# Side-chain substitutions in a minibinder against phosphoglycerate mutase

A binder for this site on phosphoglycerate mutase from Candidatus Woesebacteria faces a mixed surface, where aliphatic and aromatic side chains lie among charged groups and exposed backbone. It must cover the nonpolar parts without stranding polar groups away from water or a partner. The starting design is a helical minibinder of 75 residues.

Target sequence: MIFYLFRHGDTYCSKYGYPYGKQIESAEIIHDGVSQAKEIAAKLDKEEVGVIYSSPIKRCVQTVEIIKKEVPAIEVVFSQRLEEEKVSRGLENLKDLTQRIKAFLDEIKTVESEKVGVCSHGWPLAVIIAILKKRNILKFDLSNYPKCGELVLIDTE

Starting binder sequence: MSFVEKIEKQLEKVKEKATELLEKRKQNKRAKNIKKKFDKSLDKIKEKSDDPEEVEDIVYDFYDAVIEAFDVVMN

Predicted complex (target, then binder):
């Protein structure tokens, strides 16, 4: 299975480095984020990716909706397991985040698709990358944290 | 290099990068808290160095603090 991993398009907060605060679920992508989503859509179309699993958080929904509009054949499937980290809000710890990401990856292993897109957030994607590269999560560093607009390709074969 | 020494080097790299990024964003209180948490985590690791499961828990606790601090920088 080949994974095509990406964050939502830029929001004001992700571009300028501000906390979301109470807007953590309602923050919207900005103009640069729309352009980033269109560039990702072109790459996924060229690679013939047929499905995207996405966080249901608004900035991810907006990103995959743009992709779906550019490439109508792509199926979008939402998963709560791909939501942003809740560690900073005291609602989970890194072990809980890692467990829900492992559960997500175990679930999609059983699908027949050979190429899957995954739209999520910085820390969930960093955990996905660490697991797929078979790295110990305790050796995790910031190099696994993707930028908005970046497409990370991991072939698990 | 020992298991504990590898972990100490890893945590130091994460601490240095996290505090540098927080200081650039004028989050000096959060940067100070990360430095304090790193020192506390190192002391605990040295105390429990013969128990790999306890060392692992201490590392997870440190990473929880880093994730909390990066809410400002990397979101």
């Amino acid at each position: 299975m080949i994974f095509y991993l990406f964050r939502h398009g830029d929001t004001y907060c992700s571009k300028y480095g501000y906390p979301y605060g109470k807007q953590i679920e309602s923050a919207e992508i900005i103009h640069d984020g729309v352009s980033q989503a269109k560039e990702i859509a072109a790459k996924l179309d060229k690679e013939e990716v047929g499905v995207i699993y996405s966080s249901p958080i608004k900035r991810c929904v907006q990103t995959v909706e743009i992709i779906k509009k550019e490439v109508p054949a792509i199926e979008v499937v939402f998963s709560q397991r791909l939501e942003e980290e809740k560690v900073s809000r005291g609602l989970e710890n890194l072990k809980d985040l890692t467990q829900r990401i492992k559960a997500f990856l175990d679930e999609i292993k059983t699908v027949e698709s050979e190429k899957v897109g995954v739209c999520s957030h910085g820390w969930p994607l960093a955990v996905i990358i660490a697991i797929l590269k078979k790295r110990n999560i305790l050796k995790f560093d910031l190099s696994n944290y993707p930028k908005c607009g970046e497409l990370v390709l991991i072939d698990t074969e | 290099m020992s298991f504990v020494e590898k972990i100490e080097k890893q945590l130091e790299k994460v601490k240095e990068k996290a505090t540098e990024l927080l200081e650039k964003r004028k989050q000096n209180k959060r940067a100070k808290n990360i430095k304090k948490k790193f020192d506390k985590s190192l002391d605990k690791i040295k105390e429990k160095s013969d128990d790999p499961e306890e060392v692992e828990d201490i590392v997870y606790d440190f990473y929880d603090a880093v994730i909390e601090a990066f809410d400002v920088v990397m979101n």

All structures and outcomes described here are computed predictions, not laboratory measurements. Each variant is made from, and compared with, the current lead, meaning the best design up to that point.

## 1. V59K

V59K is predicted to be a loss for binding. Binder Val59, in helix 3, rests against target Leu138, whereas the lysine variant cannot be placed reliably on the target. A charged group probably suits this nonpolar contact poorly. The starting design remains the current lead.

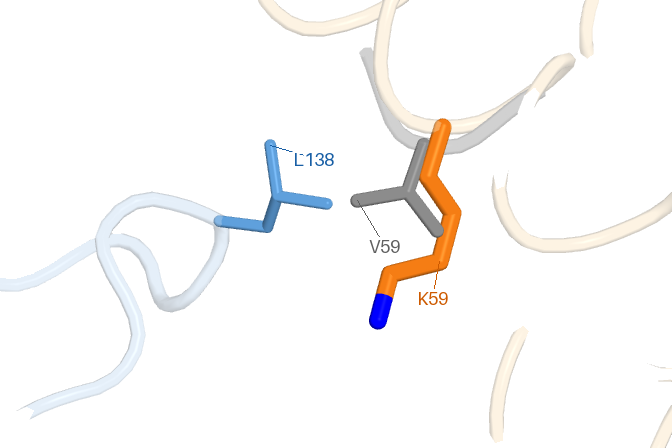
V59K is shown with target Leu138; in the close-ups, the old side chain is gray, the new one orange and target residues blue. Dashes in these pictures mark polar contacts in a single prediction; the text follows the consensus of the predictions, so the two can differ.

## 2. Y63F

With Y63F, predicted affinity stays about where it was. Binder Tyr63, in helix 3, contacts target Leu94 and Leu138 and hydrogen-bonds to the Leu138 backbone. Phenylalanine, lacking the hydroxyl, keeps Leu94 and trades Leu138 for target Phe140. The ring therefore appears to matter more than the hydrogen bond. Tyrosine is retained.

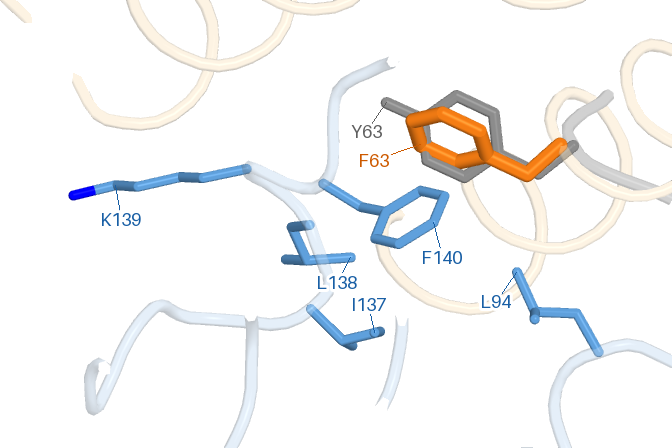
Y63F is shown with target Leu94, Leu138 and Phe140.

## 3. Q10N

Variant Q10N has increased predicted affinity relative to the current lead. Binder Gln10, in helix 1, lies against target Lys139 and hydrogen-bonds to the backbone of target Phe140. Asparagine, one methylene shorter, keeps only the hydrogen bond. The binder shifts, bringing its Phe3 and Ile7 onto target Leu138 and its Val14 onto target Leu142. The shorter amide may let helix 1 settle against these leucines. Q10N is carried forward.

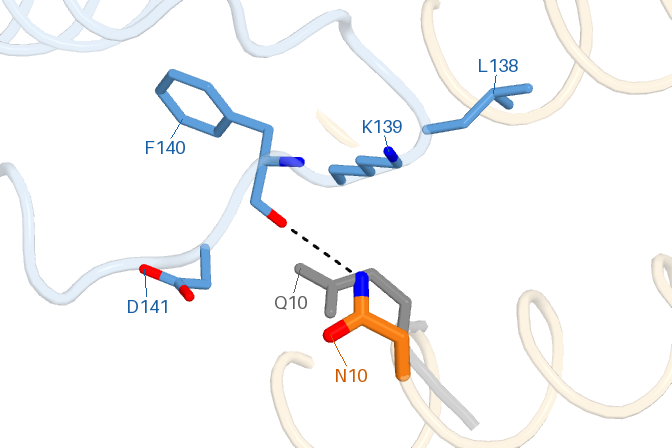
Q10N is shown with target Leu138, Lys139, Phe140 and Asp141.

## 4. Y60D

Once Y60D is made, the binder is expected to grip far more loosely than the current lead. Binder Tyr60, in helix 3, spans target Leu94, Lys95 and Ile137, but with aspartate no dependable bound arrangement emerges. Although an acid could in principle pair with Lys95, it probably cannot replace the ring's broad packing surface.

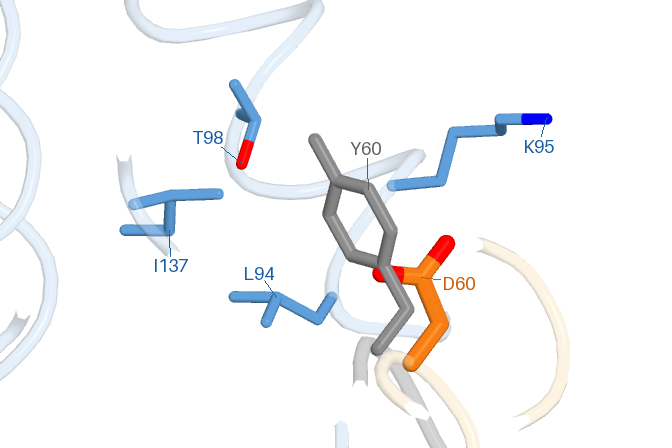
Y60D is shown with target Leu94, Lys95, Thr98 and Ile137.

## 5. Y60R

Y60R counts as a large loss for predicted binding. The tyrosine contacts with target Leu94, Lys95 and Ile137 again give way to an uncertain placement. Arginine might repel Lys95, but the failure of both charges points more simply to a need for a large, uncharged side chain. The binder keeps Tyr60.

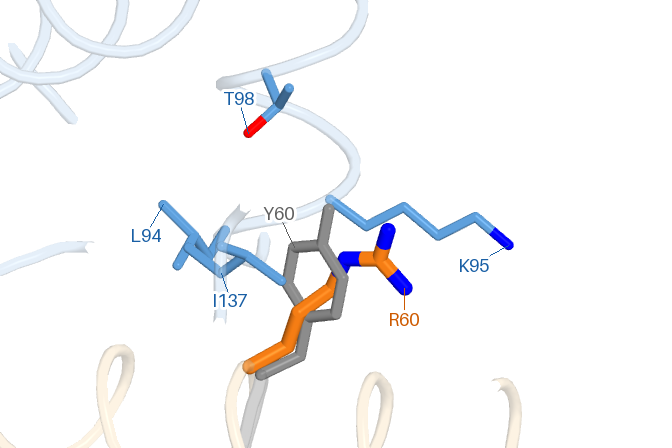
Y60R is shown with target Leu94, Lys95, Thr98 and Ile137.

## 6. I7M

With I7M, modelled affinity falls. Both side chains reach target Leu138 from helix 1, but the surrounding contacts change. Leu138 gains binder Tyr60 and Tyr63 as partners and loses binder Phe3. Binder Asn10 also loses its hydrogen bond to target Phe140, and binder Val14 leaves target Leu142. The longer, flexible methionine may seat helix 1 less well than isoleucine, which stays.

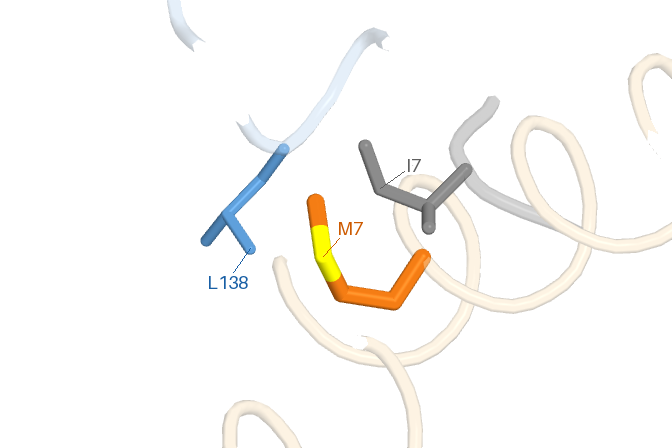
I7M is shown with target Leu138.

## 7. D71N

Variant D71N shows decreased computed affinity and is set aside. Binder Asp71, in helix 3, touches target Ser88 and lies near the like charge of target Glu85. Asparagine keeps the Ser88 contact and removes the apparent repulsion. However, binder Asn10, Val14 and Glu56 lose their respective contacts with target Phe140, Leu142 and Ile137. The local chemistry does not explain these distant losses.

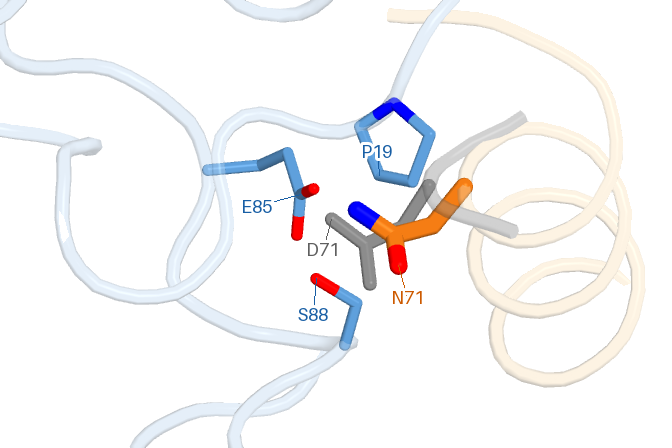
D71N is shown with target Pro19, Glu85 and Ser88.

## 8. E56Q

After E56Q, the binder is predicted to hold the target much more loosely. Binder Glu56, in helix 3, lies against target Ile137, while glutamine finds no lasting partner. Binder Asp64 and Met74 gain packing, but binder Asn10, Val14 and Val66 lose contacts with target Phe140, Leu142 and Trp123, respectively. Because the two side chains are similar in size, charge may be responsible, although Glu56 shows no salt bridge to the target.

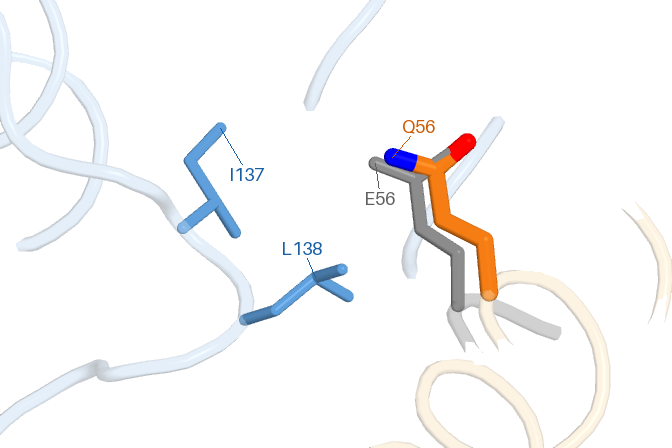
E56Q is shown with target Ile137 and Leu138.

## 9. E56N

E56N is a large predicted loss for binding. Asparagine gives up target Ile137 and only grazes target Leu138. The binder repositions, so that its Tyr60 and Tyr63 engage Leu138 while its Phe3 and Ile7 let go. Binder Asn10 exchanges its hydrogen bond for contact with target Lys139. Both amides thus fare badly, suggesting an indirect role for the carboxylate. The binder retains Glu56.

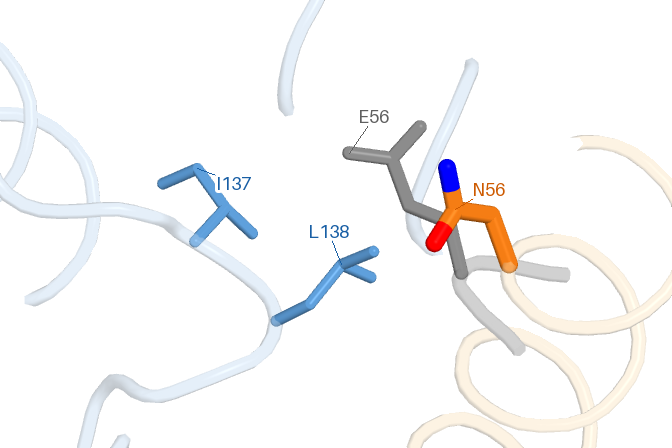
E56N is shown with target Ile137 and Leu138.

## 10. N75Y

With N75Y, predicted affinity drops. Asn75, the binder's C-terminal residue, lightly touches target Arg7 and Tyr145, whereas tyrosine makes no persistent contact. The bulky ring may fit this polar spot poorly, though such faint contacts are thin evidence. The current lead is unchanged.

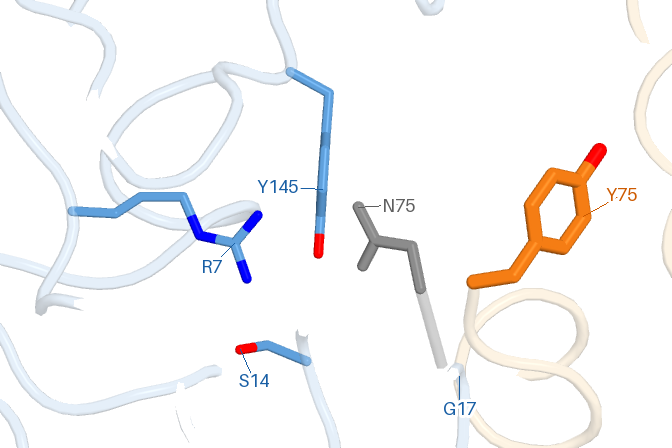
N75Y is shown with target Arg7, Ser14, Gly17 and Tyr145.

## 11. E68D

Variant E68D has lower modelled affinity than the current lead. At this helix 3 position, glutamate and aspartate carry the same charge, and both merely brush target Ser88, so the contacts do not account for the result. Aspartate's weaker tendency to form helices may contribute. Glutamate is kept.

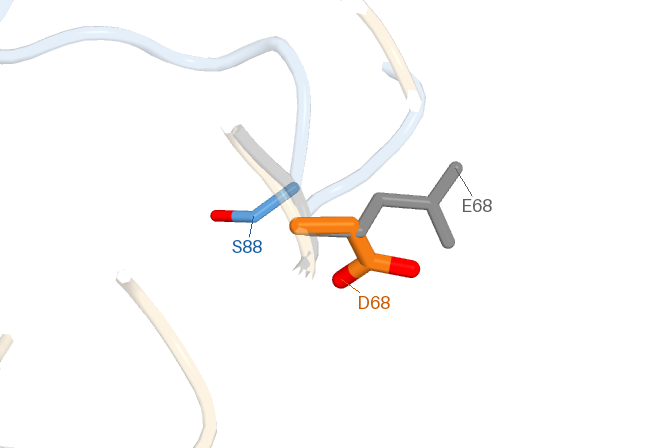
E68D is shown with target Ser88.

## 12. V72L

Once V72L is made, the binder is expected to grip far more tightly than the current lead. Binder Val72, near the end of helix 3, just reaches target Pro19. The longer leucine makes light contact along the target loop at Gly17, Tyr18 and Pro19. Two hydrogen bonds also appear, joining binder Lys24 to the backbone of target Tyr16, and the backbone of binder Asn75 to target Arg7.

Elsewhere, binder Asn10 trades its hydrogen bond to target Phe140 for packing against target Lys139, and binder Glu56 and Val59 leave target Ile137. Since leucine's own contacts are light, the gain may come from better seating of this end of the binder. V72L joins Q10N in the current lead.

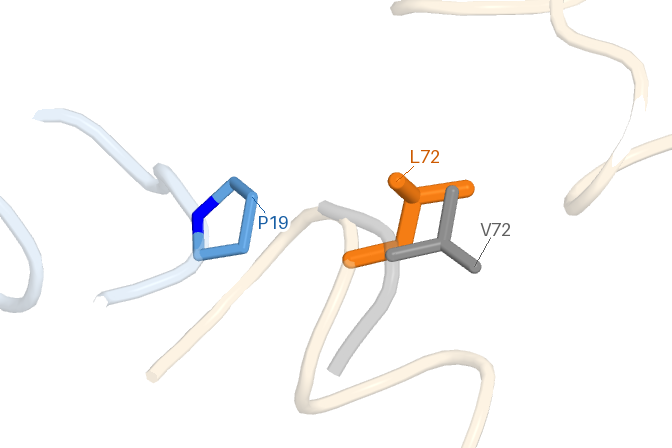
V72L is shown with target Pro19.

## 13. F3E

F3E is roughly neutral for predicted binding. Binder Phe3, early in helix 1, now only skims target Leu138, and glutamate instead forms a salt bridge with target Lys139. Water competes strongly for exposed charges, so this probably exchanges one weak interaction for another. The substitution is not adopted.

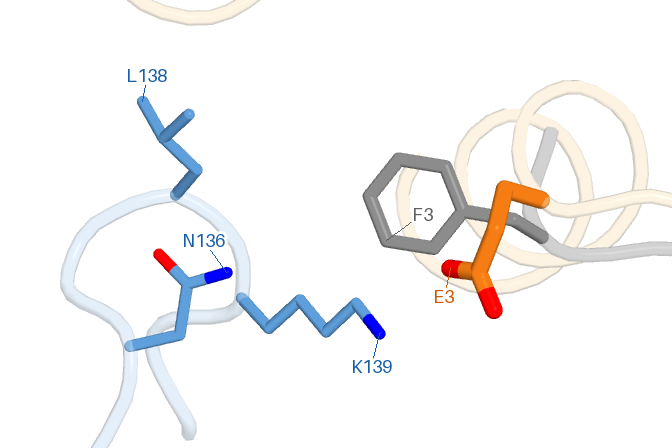
F3E is shown with target Asn136, Leu138 and Lys139.

## 14. F70H

With F70H, computed affinity falls sharply. Binder Phe70, in helix 3, nestles against target Trp123, Leu142 and Tyr145, of which histidine retains only Trp123. Other contacts rearrange: binder Val14 loses target Leu142, and binder Lys17 gains a salt bridge with target Asp141. The smaller, more polar ring probably fills this hydrophobic patch poorly. Phenylalanine stays.

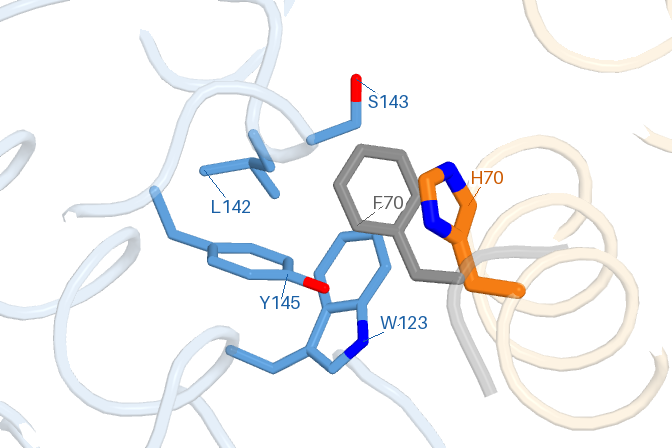
F70H is shown with target Trp123, Leu142, Ser143 and Tyr145.

## 15. E68K

Variant E68K has greatly decreased predicted affinity and is dropped. Lysine lies against target Ser88, as glutamate does in the current lead, but the hydrogen bond from binder Lys24 to target Tyr16 disappears. Charge reversal may disturb the lysine-rich binder itself. Together with E68D, this suggests that both length and charge matter, though the direct contact explains neither.

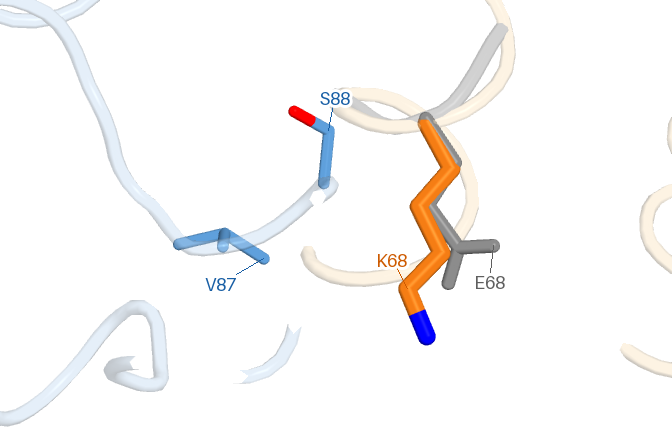
E68K is shown with target Val87 and Ser88.

## 16. D71A

After D71A, the binder is predicted to hold about as tightly as the current lead. Alanine removes the charge beside target Glu85 and replaces packing against target Ser88 with faint contacts to Ser88, Glu85 and target Pro19. Relief of repulsion might offset lost packing, but that would not explain the decline with D71N. Removing this charge brings no benefit in either variant, and the binder keeps Asp71.

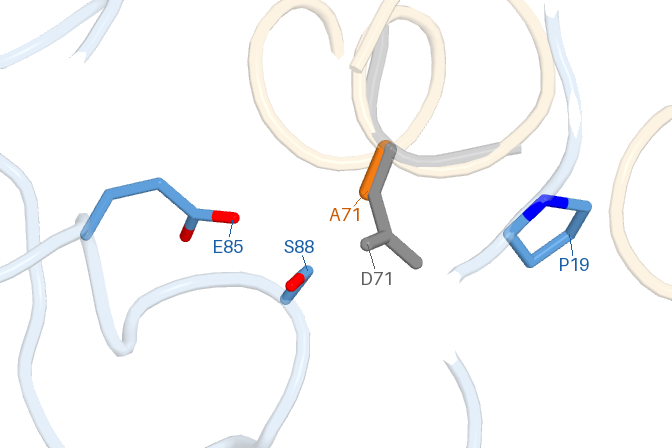
D71A is shown with target Pro19, Glu85 and Ser88.

## The resulting design

The best design overall carries Q10N and V72L. It is predicted to bind far better than the starting design, and its interface is modelled with confidence.

Final binder sequence: MSFVEKIEKNLEKVKEKATELLEKRKQNKRAKNIKKKFDKSLDKIKEKSDDPEEVEDIVYDFYDAVIEAFDLVMN

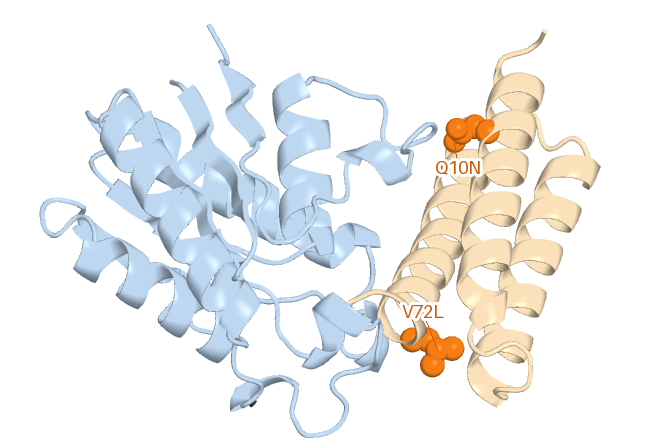
The final complex is shown with the target pale blue, the binder pale orange and the side chains changed by Q10N and V72L as orange spheres.

## What the predictions favor

The predictions favor a hydrophobic face on binder helix 3. Binder Tyr60 covers target Leu94 and Ile137, and binder Phe70 covers target Trp123, Leu142 and Tyr145. Position 63 accepts tyrosine or phenylalanine, and position 59 prefers valine to lysine. Binder Asp57, Asp64, Val66 and Ile67 also contact the target but remain untested.

Around this face, side-chain length appears important. The favored binder has asparagine at 10, isoleucine at 7 and leucine at 72, the last reaching toward the target loop around Pro19. Glutamate is preferred at binder positions 56 and 68 despite modest direct contacts, while position 3 tolerates glutamate and position 71 tolerates alanine.

The predictions argue against charge at binder positions 59 and 60, histidine at 70, methionine at 7, amides at 56 and 71, aspartate or lysine at 68, and tyrosine at 75. Neither adding a salt bridge at the edge nor removing an apparent repulsion improves modelled binding. They favor preserving the aromatic core and adjusting the fit around it by as little as one methylene group.